Engineer: The target is small ribosomal subunit protein uS10 from Lachnoclostridium phytofermentans.

Target sequence: MANQVMRITLKAYDHHLIDASAGKIIETVKKTGSKVSGPVPLPTKKEIVTVLRAVHKYKDSREQFEQRTHKRLIDIIAPTQKTVDALSRLEMPAGVYIDIKMKAK

Starting nanobody, numbered sequentially along its chain: EVQLVESGGGVVQPGGSLRLSCAASGFTFSRAYMYWYRQAAGIERELIASIESDGSTSYVDSVKGRFTISRDNSENTMYLQMNSLRAEDTGLYYCTADVRLRLSPSTNKIKFYWGQGTLVTVSS

Predicted starting complex, target first:
Amino acid sequence: MANQVMRITLKAYDHHLIDASAGKIIETVKKTGSKVSGPVPLPTKKEIVTVLRAVHKYKDSREQFEQRTHKRLIDIIAPTQKTVDALSRLEMPAGVYIDIKMKAK
Amino acid sequence: EVQLVESGGGVVQPGGSLRLSCAASGFTFSRAYMYWYRQAAGIERELIASIESDGSTSYVDSVKGRFTISRDNSENTMYLQMNSLRAEDTGLYYCTADVRLRLSPSTNKIKFYWGQGTLVTVSS
Repeated sequence: MANQVMRITLKAYDHHLIDASAGKIIETVKKTGSKVSGPVPLPTKKEIVTVLRAVHKYKDSREQFEQRTHKRLIDIIAPTQKTVDALSRLEMPAGVYIDIKMKAK
Repeated sequence: EVQLVESGGGVVQPGGSLRLSCAASGFTFSRAYMYWYRQAAGIERELIASIESDGSTSYVDSVKGRFTISRDNSENTMYLQMNSLRAEDTGLYYCTADVRLRLSPSTNKIKFYWGQGTLVTVSS
């Protein structure tokens, strides 16, 4: 049997959303009988957004906001055809970016 | 409507060569990850080669050095050059695409598409 790995990378700004989506993918994969590894959290991308606030009493008043991009990695080991078909029927919330790569081992 | 149409299969002697083509339509070909699968009788489909949107390729060990996957984004076509064919390469060869439905910021969807397959028979 040829071994292959389906690698799914999830990105989202909302960690509740990404974890729920990862769970749905993992549940679907397990129900179809394929072996899954993960979800593995990858380093969170952080961005600092600086906004000038002209209404403060000092001329150079500033406010900073942090935006985080959460990442999760899921590997599906030797996915069956049933697993691929089931994943093709999944719809994910708009706030979750999904990237899928099939890797030949 | 997404369509994947394979061609180029046939009967060839061991040691021979074939070039498979996959004509794609209905999606942004240049951004898609594309794959070749094969299915021998009584066996599940197996991934044999992949090509990412940036041209990066990967192969299973059984075809490395013999098969070459390529793409022509101007023709919306993927190819599989198969050299040094062996009897165990006999099977139905499928073109597949991972079509990401995230060209809209509001929509994230996993969607795989499959062609009908083209038959390759390696026999003397």

Analyst: Every structure and effect on binding discussed here is computed, not measured.

Engineer: What happens with R102I, I110L and K111N in the binder's CDR3?

Analyst: Ile110 rests against the target's Ile98 and Ile100, Lys111 grazes its Ser88, and Arg102 has no steady partner. The predicted effect is strongly negative, with no reliable binding pose, so the starting design remains the baseline. Leucine may fit that hydrophobic strand less well, but any of the three substitutions could be responsible.

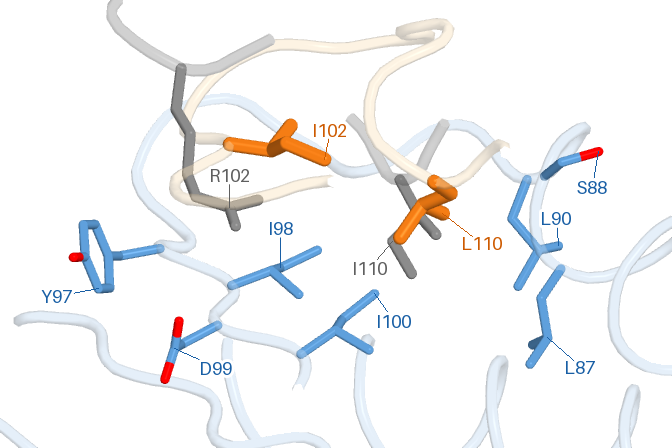
I110L and R102I near target Ile98 and Ile100, with old side chains gray, new ones orange and target residues blue. These views use one predicted model apiece and draw its polar contacts as dashes; only those that persist from model to model count as bonds in the text.

Engineer: What about S106L and N108F in the same loop?

Analyst: Ser106 brushes target Ala94, and Asn108 makes a backbone-to-backbone hydrogen bond with target Met92. The predicted effect is neutral, and the baseline stays. Leu106 gains a backbone bond to Ala94, while Phe108 keeps the Met92 bond and covers target Met92, Pro93, Ala94, Val96 and Ile98. Losses elsewhere, including binder Arg100's salt bridge to target Asp99, may offset this.

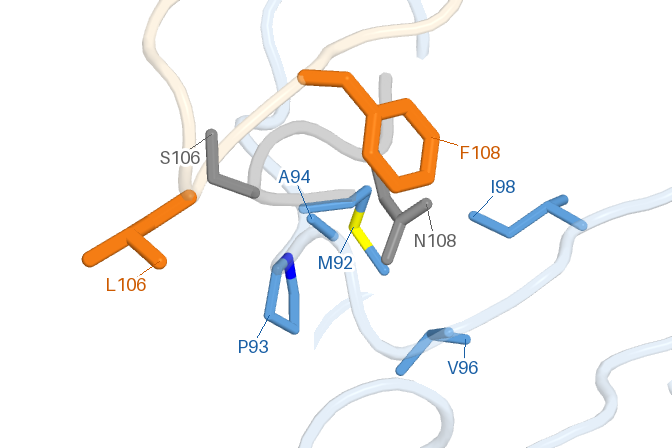
N108F and S106L beside target Met92, Pro93 and Ala94, with the old binder overlaid on the new pose.

Engineer: And R102P with N108Q?

Analyst: These replace the unpartnered Arg102 and the backbone-bonded Asn108. The predicted effect is positive, making this variant the baseline. Gln108 keeps the bond to target Met92, packs against Met92, Pro93 and Ala94, and hydrogen-bonds to the backbones of Pro93 and Val96. Its longer amide probably reaches backbone groups that asparagine cannot. Pro102 makes no lasting contact but might stiffen CDR3, so either substitution could contribute.

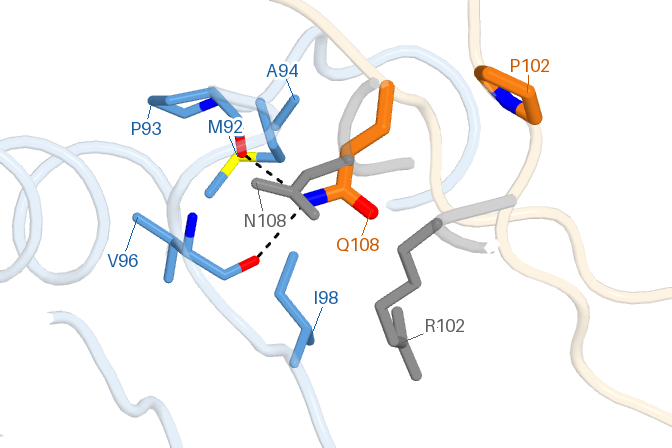
N108Q and R102P near target Met92, Pro93 and Val96, with the old binder overlaid on the new pose.

Engineer: How do Y35I in CDR1 and Q108S fare?

Analyst: Tyr35 lies against target Met102 and hydrogen-bonds to its backbone and that of Ile100, while Gln108 holds the target loop around Pro93. The pair has a strongly negative predicted effect and is dropped. No dependable pose emerges. Isoleucine lacks tyrosine's hydroxyl, and serine is probably too short to replace glutamine's bonds.

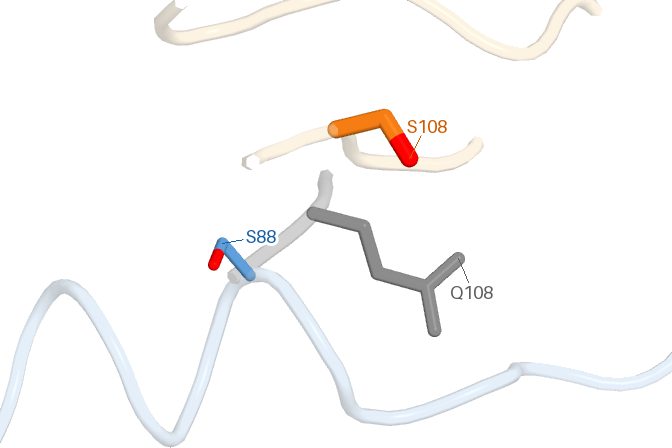
Q108S and target Ser88, with the old binder superimposed on the new pose.

Engineer: What do Y33D in CDR1 and K109Y in CDR3 do?

Analyst: Tyr33 hydrogen-bonds to target Asp99 and packs against it and Lys101. Lys109 skims target Ser88, Arg89 and Leu90. Here the predicted effect is strongly negative, leaving the baseline in place. The binder has no convincing placement, though repulsion between its new aspartate and target Asp99 is a plausible cause.

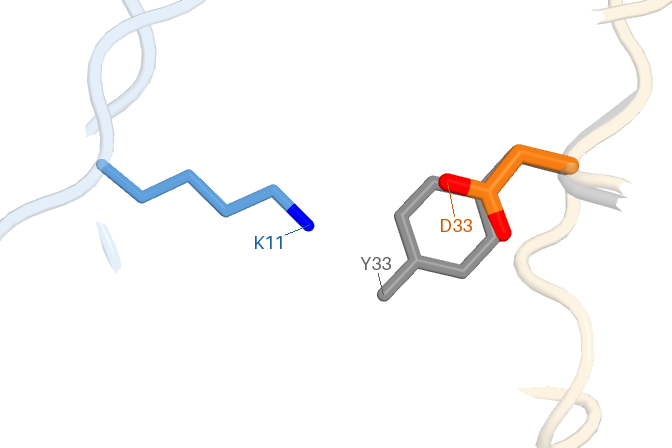
Y33D and target Lys11, with the old binder superimposed on the new pose.

Engineer: Suppose Y35I comes with L103K and K109W in CDR3?

Analyst: Tyr35 bonds to the target backbone at Ile100 and Met102, Leu103 leans on target Glu91, and Lys109 makes only glancing contact. The predicted effect is strongly negative, and nothing carries forward. There is no trustworthy pose to interpret. Both variants containing Y35I fare badly, which suggests the tyrosine matters, although neither isolates it.

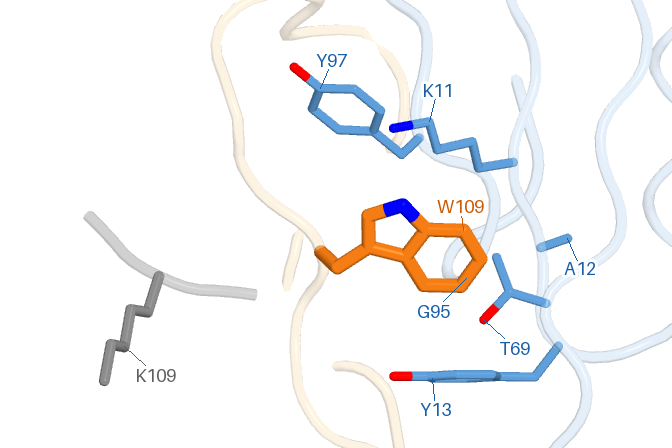
K109W near target Tyr13, Gly95 and Tyr97, with the old binder overlaid on the new pose.

Engineer: What about E52F in CDR2, with S106E and K109R?

Analyst: Glu52 forms a salt bridge with target Lys101, Ser106 now shares a backbone bond with target Ala94, and Lys109 brushes the stretch around target Ser88. Together the substitutions have a positive predicted effect and become the baseline. Phe52 packs against target Lys101 and Lys103, Glu106 keeps the backbone bond, and Arg109 rests on Ser88 while forming a salt bridge with target Glu91. Binder Ser50 also gains a bond to target Met102's backbone. The ring may suit the lysines' hydrocarbon stems, and arginine's reach may help, but their shares cannot be separated.

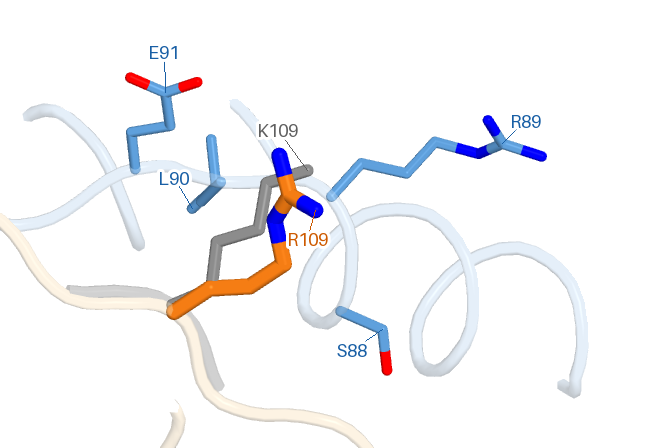
K109R beside target Ser88, Arg89, Leu90 and Glu91.

Engineer: How does Y35W with Q108Y compare?

Analyst: Tyr35 packs against target Met102 and bonds to its backbone, while Gln108 bonds to the target backbone at Met92, Pro93 and Val96. The predicted effect is strongly negative, so the baseline holds. Trp35 keeps the packing but loses the hydrogen bond. Tyr108 packs more widely and trades the Pro93 bond for one to target Ile98. The added aromatic surface apparently cannot make up for the original bonds.

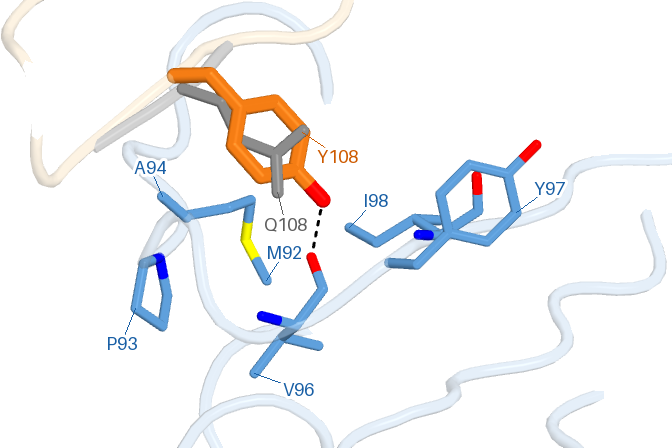
Q108Y among target Met92, Pro93, Val96 and Ile98.

Engineer: And F52Y, R100N and Q108N together?

Analyst: Phe52 lies on target Lys101 and Lys103, Arg100 in CDR3 bonds to target Ile98's backbone, and Gln108 grips the target loop. This variant is set aside, as its predicted effect is negative. Tyr52 keeps Lys101 and bonds to target Met102's backbone, but Asn100 has no steady contact and Asn108 hardly reaches the loop. The shorter CDR3 side chains are the likelier cause.

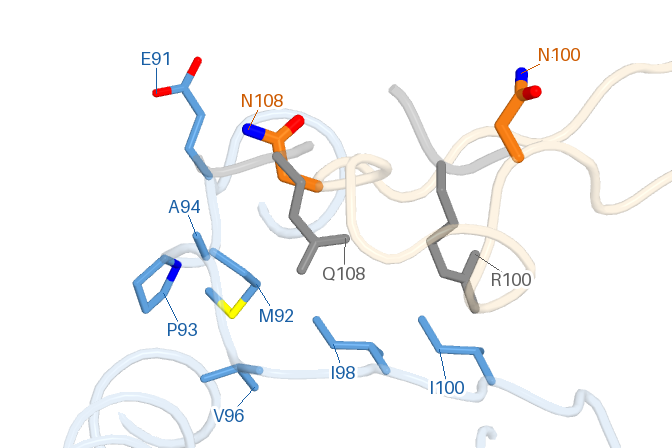
Q108N and R100N near target Met92, Pro93, Val96 and Ile98.

Engineer: What happens when Y33D is paired with Q108K?

Analyst: Tyr33 bonds to target Asp99 and packs along Asp99, Ile100 and Lys101, and Gln108 has its usual loop contacts. The predicted effect is strongly negative, and neither is kept. Asp33 gains a salt bridge with Lys101 but sits close to the like charge of Asp99. Lys108 retains only the backbone bond to target Met92. Repulsion and the missing amide bonds may both count.

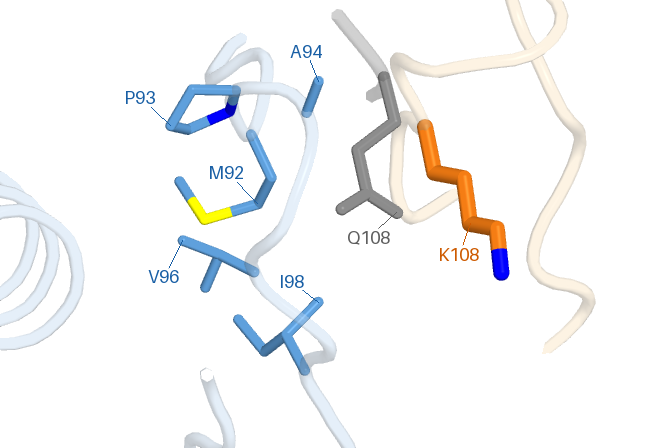
Q108K beside target Met92, Pro93, Ala94 and Val96.

Engineer: What about S50Y and Y59W in CDR2?

Analyst: Ser50 hydrogen-bonds to target Met102's backbone, and Tyr59 grazes target Ala104. With a strongly negative predicted effect, this variant leaves the baseline unchanged. It has no reliable pose. Tyrosine may be too bulky where serine sits against the strand, though Trp59 could also interfere.

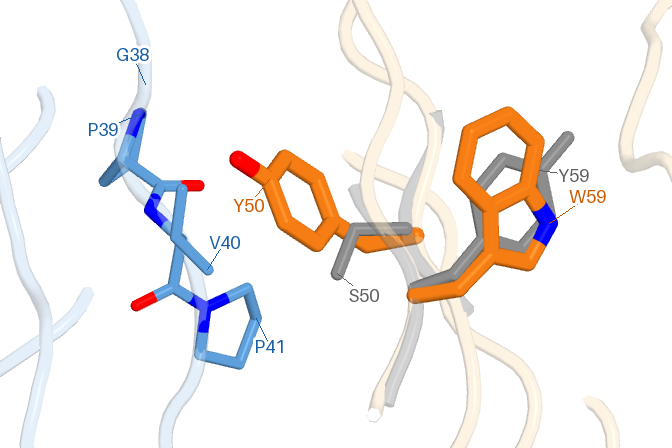
S50Y and Y59W with target Gly38 through Pro41, the old binder overlaid on the new pose.

Engineer: And E106L with T107L in CDR3?

Analyst: Glu106 shares a backbone bond with target Ala94, and Thr107 lightly touches target Met92, Pro93 and Ala94. The predicted effect is essentially nil, so neither is adopted. Leu106 swaps the bond for packing on Pro93 and Ala94, while Leu107 has no steady partner. Contacts come and go elsewhere, perhaps cancelling out.

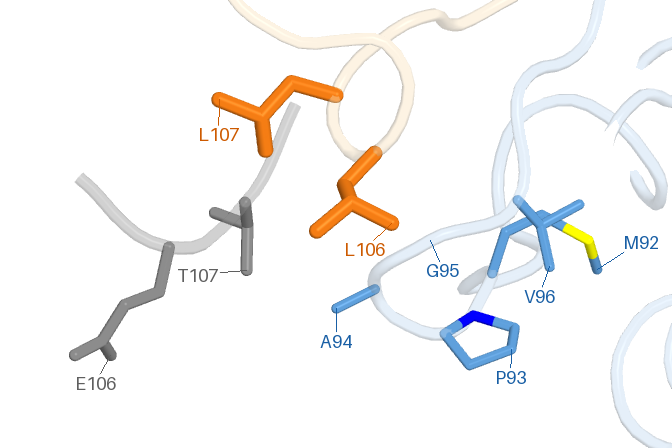
E106L and T107L near target Pro93 and Ala94, with the old binder superimposed on the new pose.

Engineer: What if T107L comes with Y33H instead?

Analyst: Tyr33 bonds to target Asp99 and lies along that strand, while Thr107 only skims the target loop. The predicted effect is positive, and both enter the baseline. His33 keeps the Asp99 bond and packs against target Lys101, and Leu107 remains peripheral. Binder Phe52, Arg100 and Arg109 gain packing on target Met102, Tyr97 and Arg89, respectively. The smaller ring may let the binder settle better, though histidine's contribution is not isolated.

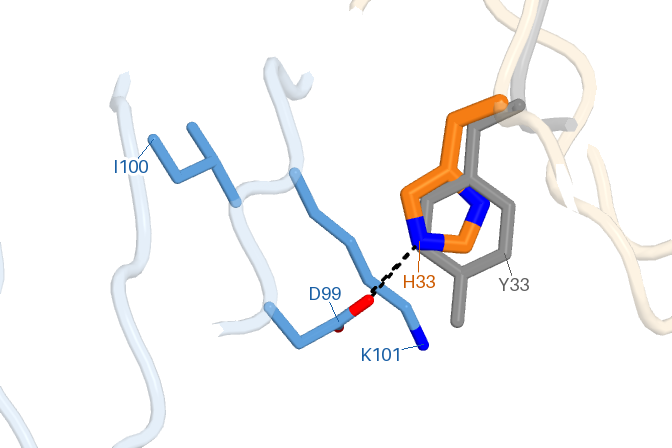
Y33H beside target Asp99, Ile100 and Lys101.

Engineer: How do H33N and E106D fare?

Analyst: His33 contacts target Asp99 and Lys101, and Glu106 bonds to target Ala94. The baseline stays, because the predicted effect is about neutral. Asn33 keeps the Asp99 bond and exchanges the Lys101 packing for a bond to target Ile100's backbone. Asp106 preserves the main-chain bond. Position 33 seems to accept several uncharged hydrogen-bonding side chains.

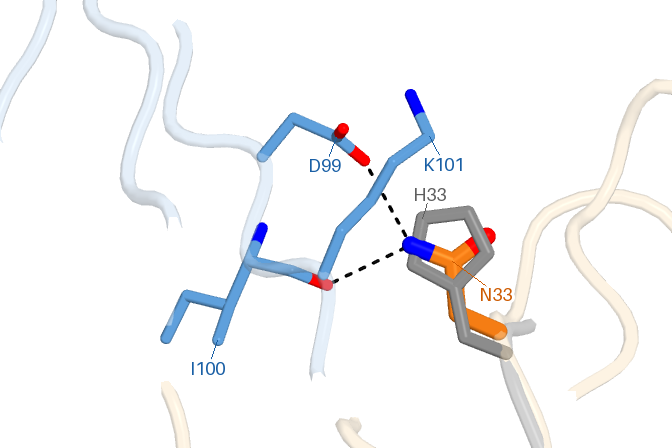
H33N beside target Asp99, Ile100 and Lys101.

Engineer: What do F52T and R109L do?

Analyst: Phe52 rests on target Lys101 and Met102. Arg109 packs against target Ser88 and Arg89 and bonds to Ser88's backbone. The predicted effect is strongly negative, and the variant is discarded. No credible pose remains, possibly because the smaller side chains give up support on both the strand and the helix.

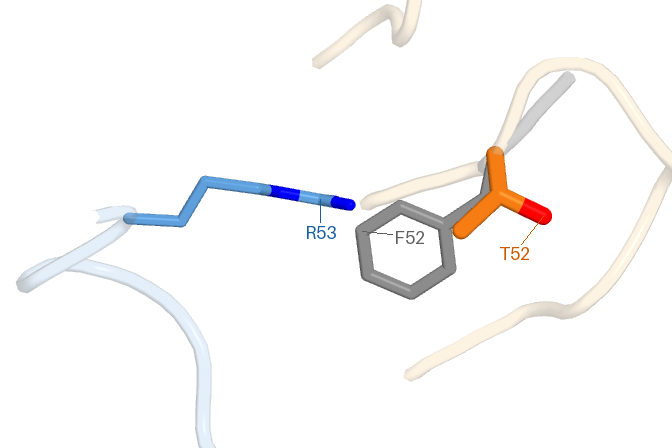
F52T and target Arg53, with the old binder overlaid on the new pose.

Engineer: And P105Y with Q108I in CDR3?

Analyst: Pro105 just brushes target Ala94, while Gln108 bonds to the target backbone at Met92, Pro93 and Val96. Their replacement has a negative predicted effect, so the baseline stands. Tyr105 is as marginal as the proline. Ile108 keeps the main-chain bond and the packing on Met92 and Ala94, but loses the Pro93 and Val96 bonds, which probably explains the decline.

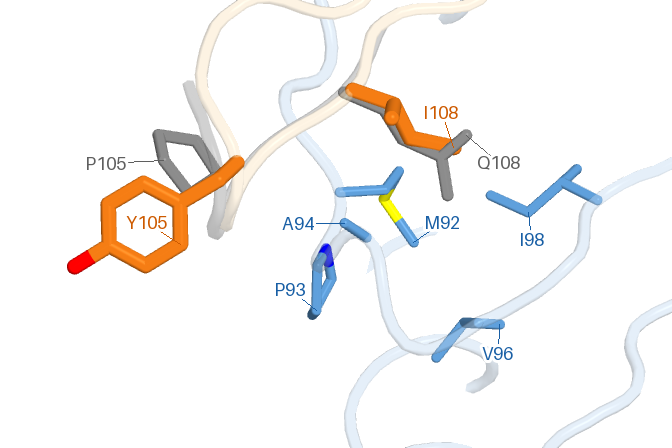
Q108I and P105Y near target Met92, Pro93, Ala94 and Val96.

Engineer: Which design is best overall?

Analyst: The one carrying Y33H, E52F, R102P, S106E, T107L, N108Q and K109R. Relative to the start, the predicted effect is strongly positive, with moderate confidence in the modelled interface.

Its sequence: EVQLVESGGGVVQPGGSLRLSCAASGFTFSRAHMYWYRQAAGIERELIASIFSDGSTSYVDSVKGRFTISRDNSENTMYLQMNSLRAEDTGLYYCTADVRLPLSPELQRIKFYWGQGTLVTVSS

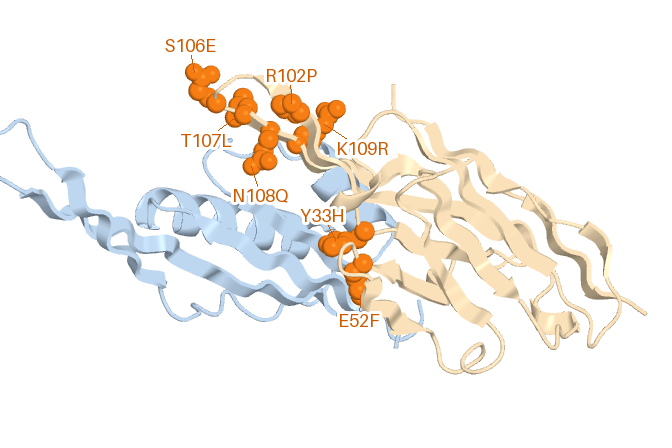
The whole final complex, with the target pale blue, the binder pale orange and side chains that differ from the start as orange spheres.

Engineer: What does this target want from a binder?

Analyst: The predictions favor hydrogen bonds to the target's exposed backbone from Ser88 to Ala104, supported by packing. Because substitutions come in groups, the preferences at single positions are inferences.

Along the target strand, they favor an uncharged hydrogen-bonding residue such as histidine at binder position 33, facing target Asp99. Binder Tyr35 and a small Ser50 bond to target Met102's backbone, and Phe52 covers target Lys101. Hydrophobic packing comes from binder Leu47, Ile110 and Phe112, although Leu47 and Phe112 are never varied.

In CDR3, they favor glutamine at 108 to reach the backbone of target Pro93 and Val96, arginine at 100 for target Ile98's backbone, and arginine at 109 beside target Ser88. Binder positions 106 and 107 look tolerant.

The predictions argue against aspartate at binder position 33, losing the hydroxyl at 35, bulk at 50, and shortening 52, 100 or 109. They also give no support to trading Gln108's amide for a larger or more hydrophobic side chain, even one that touches more of the target.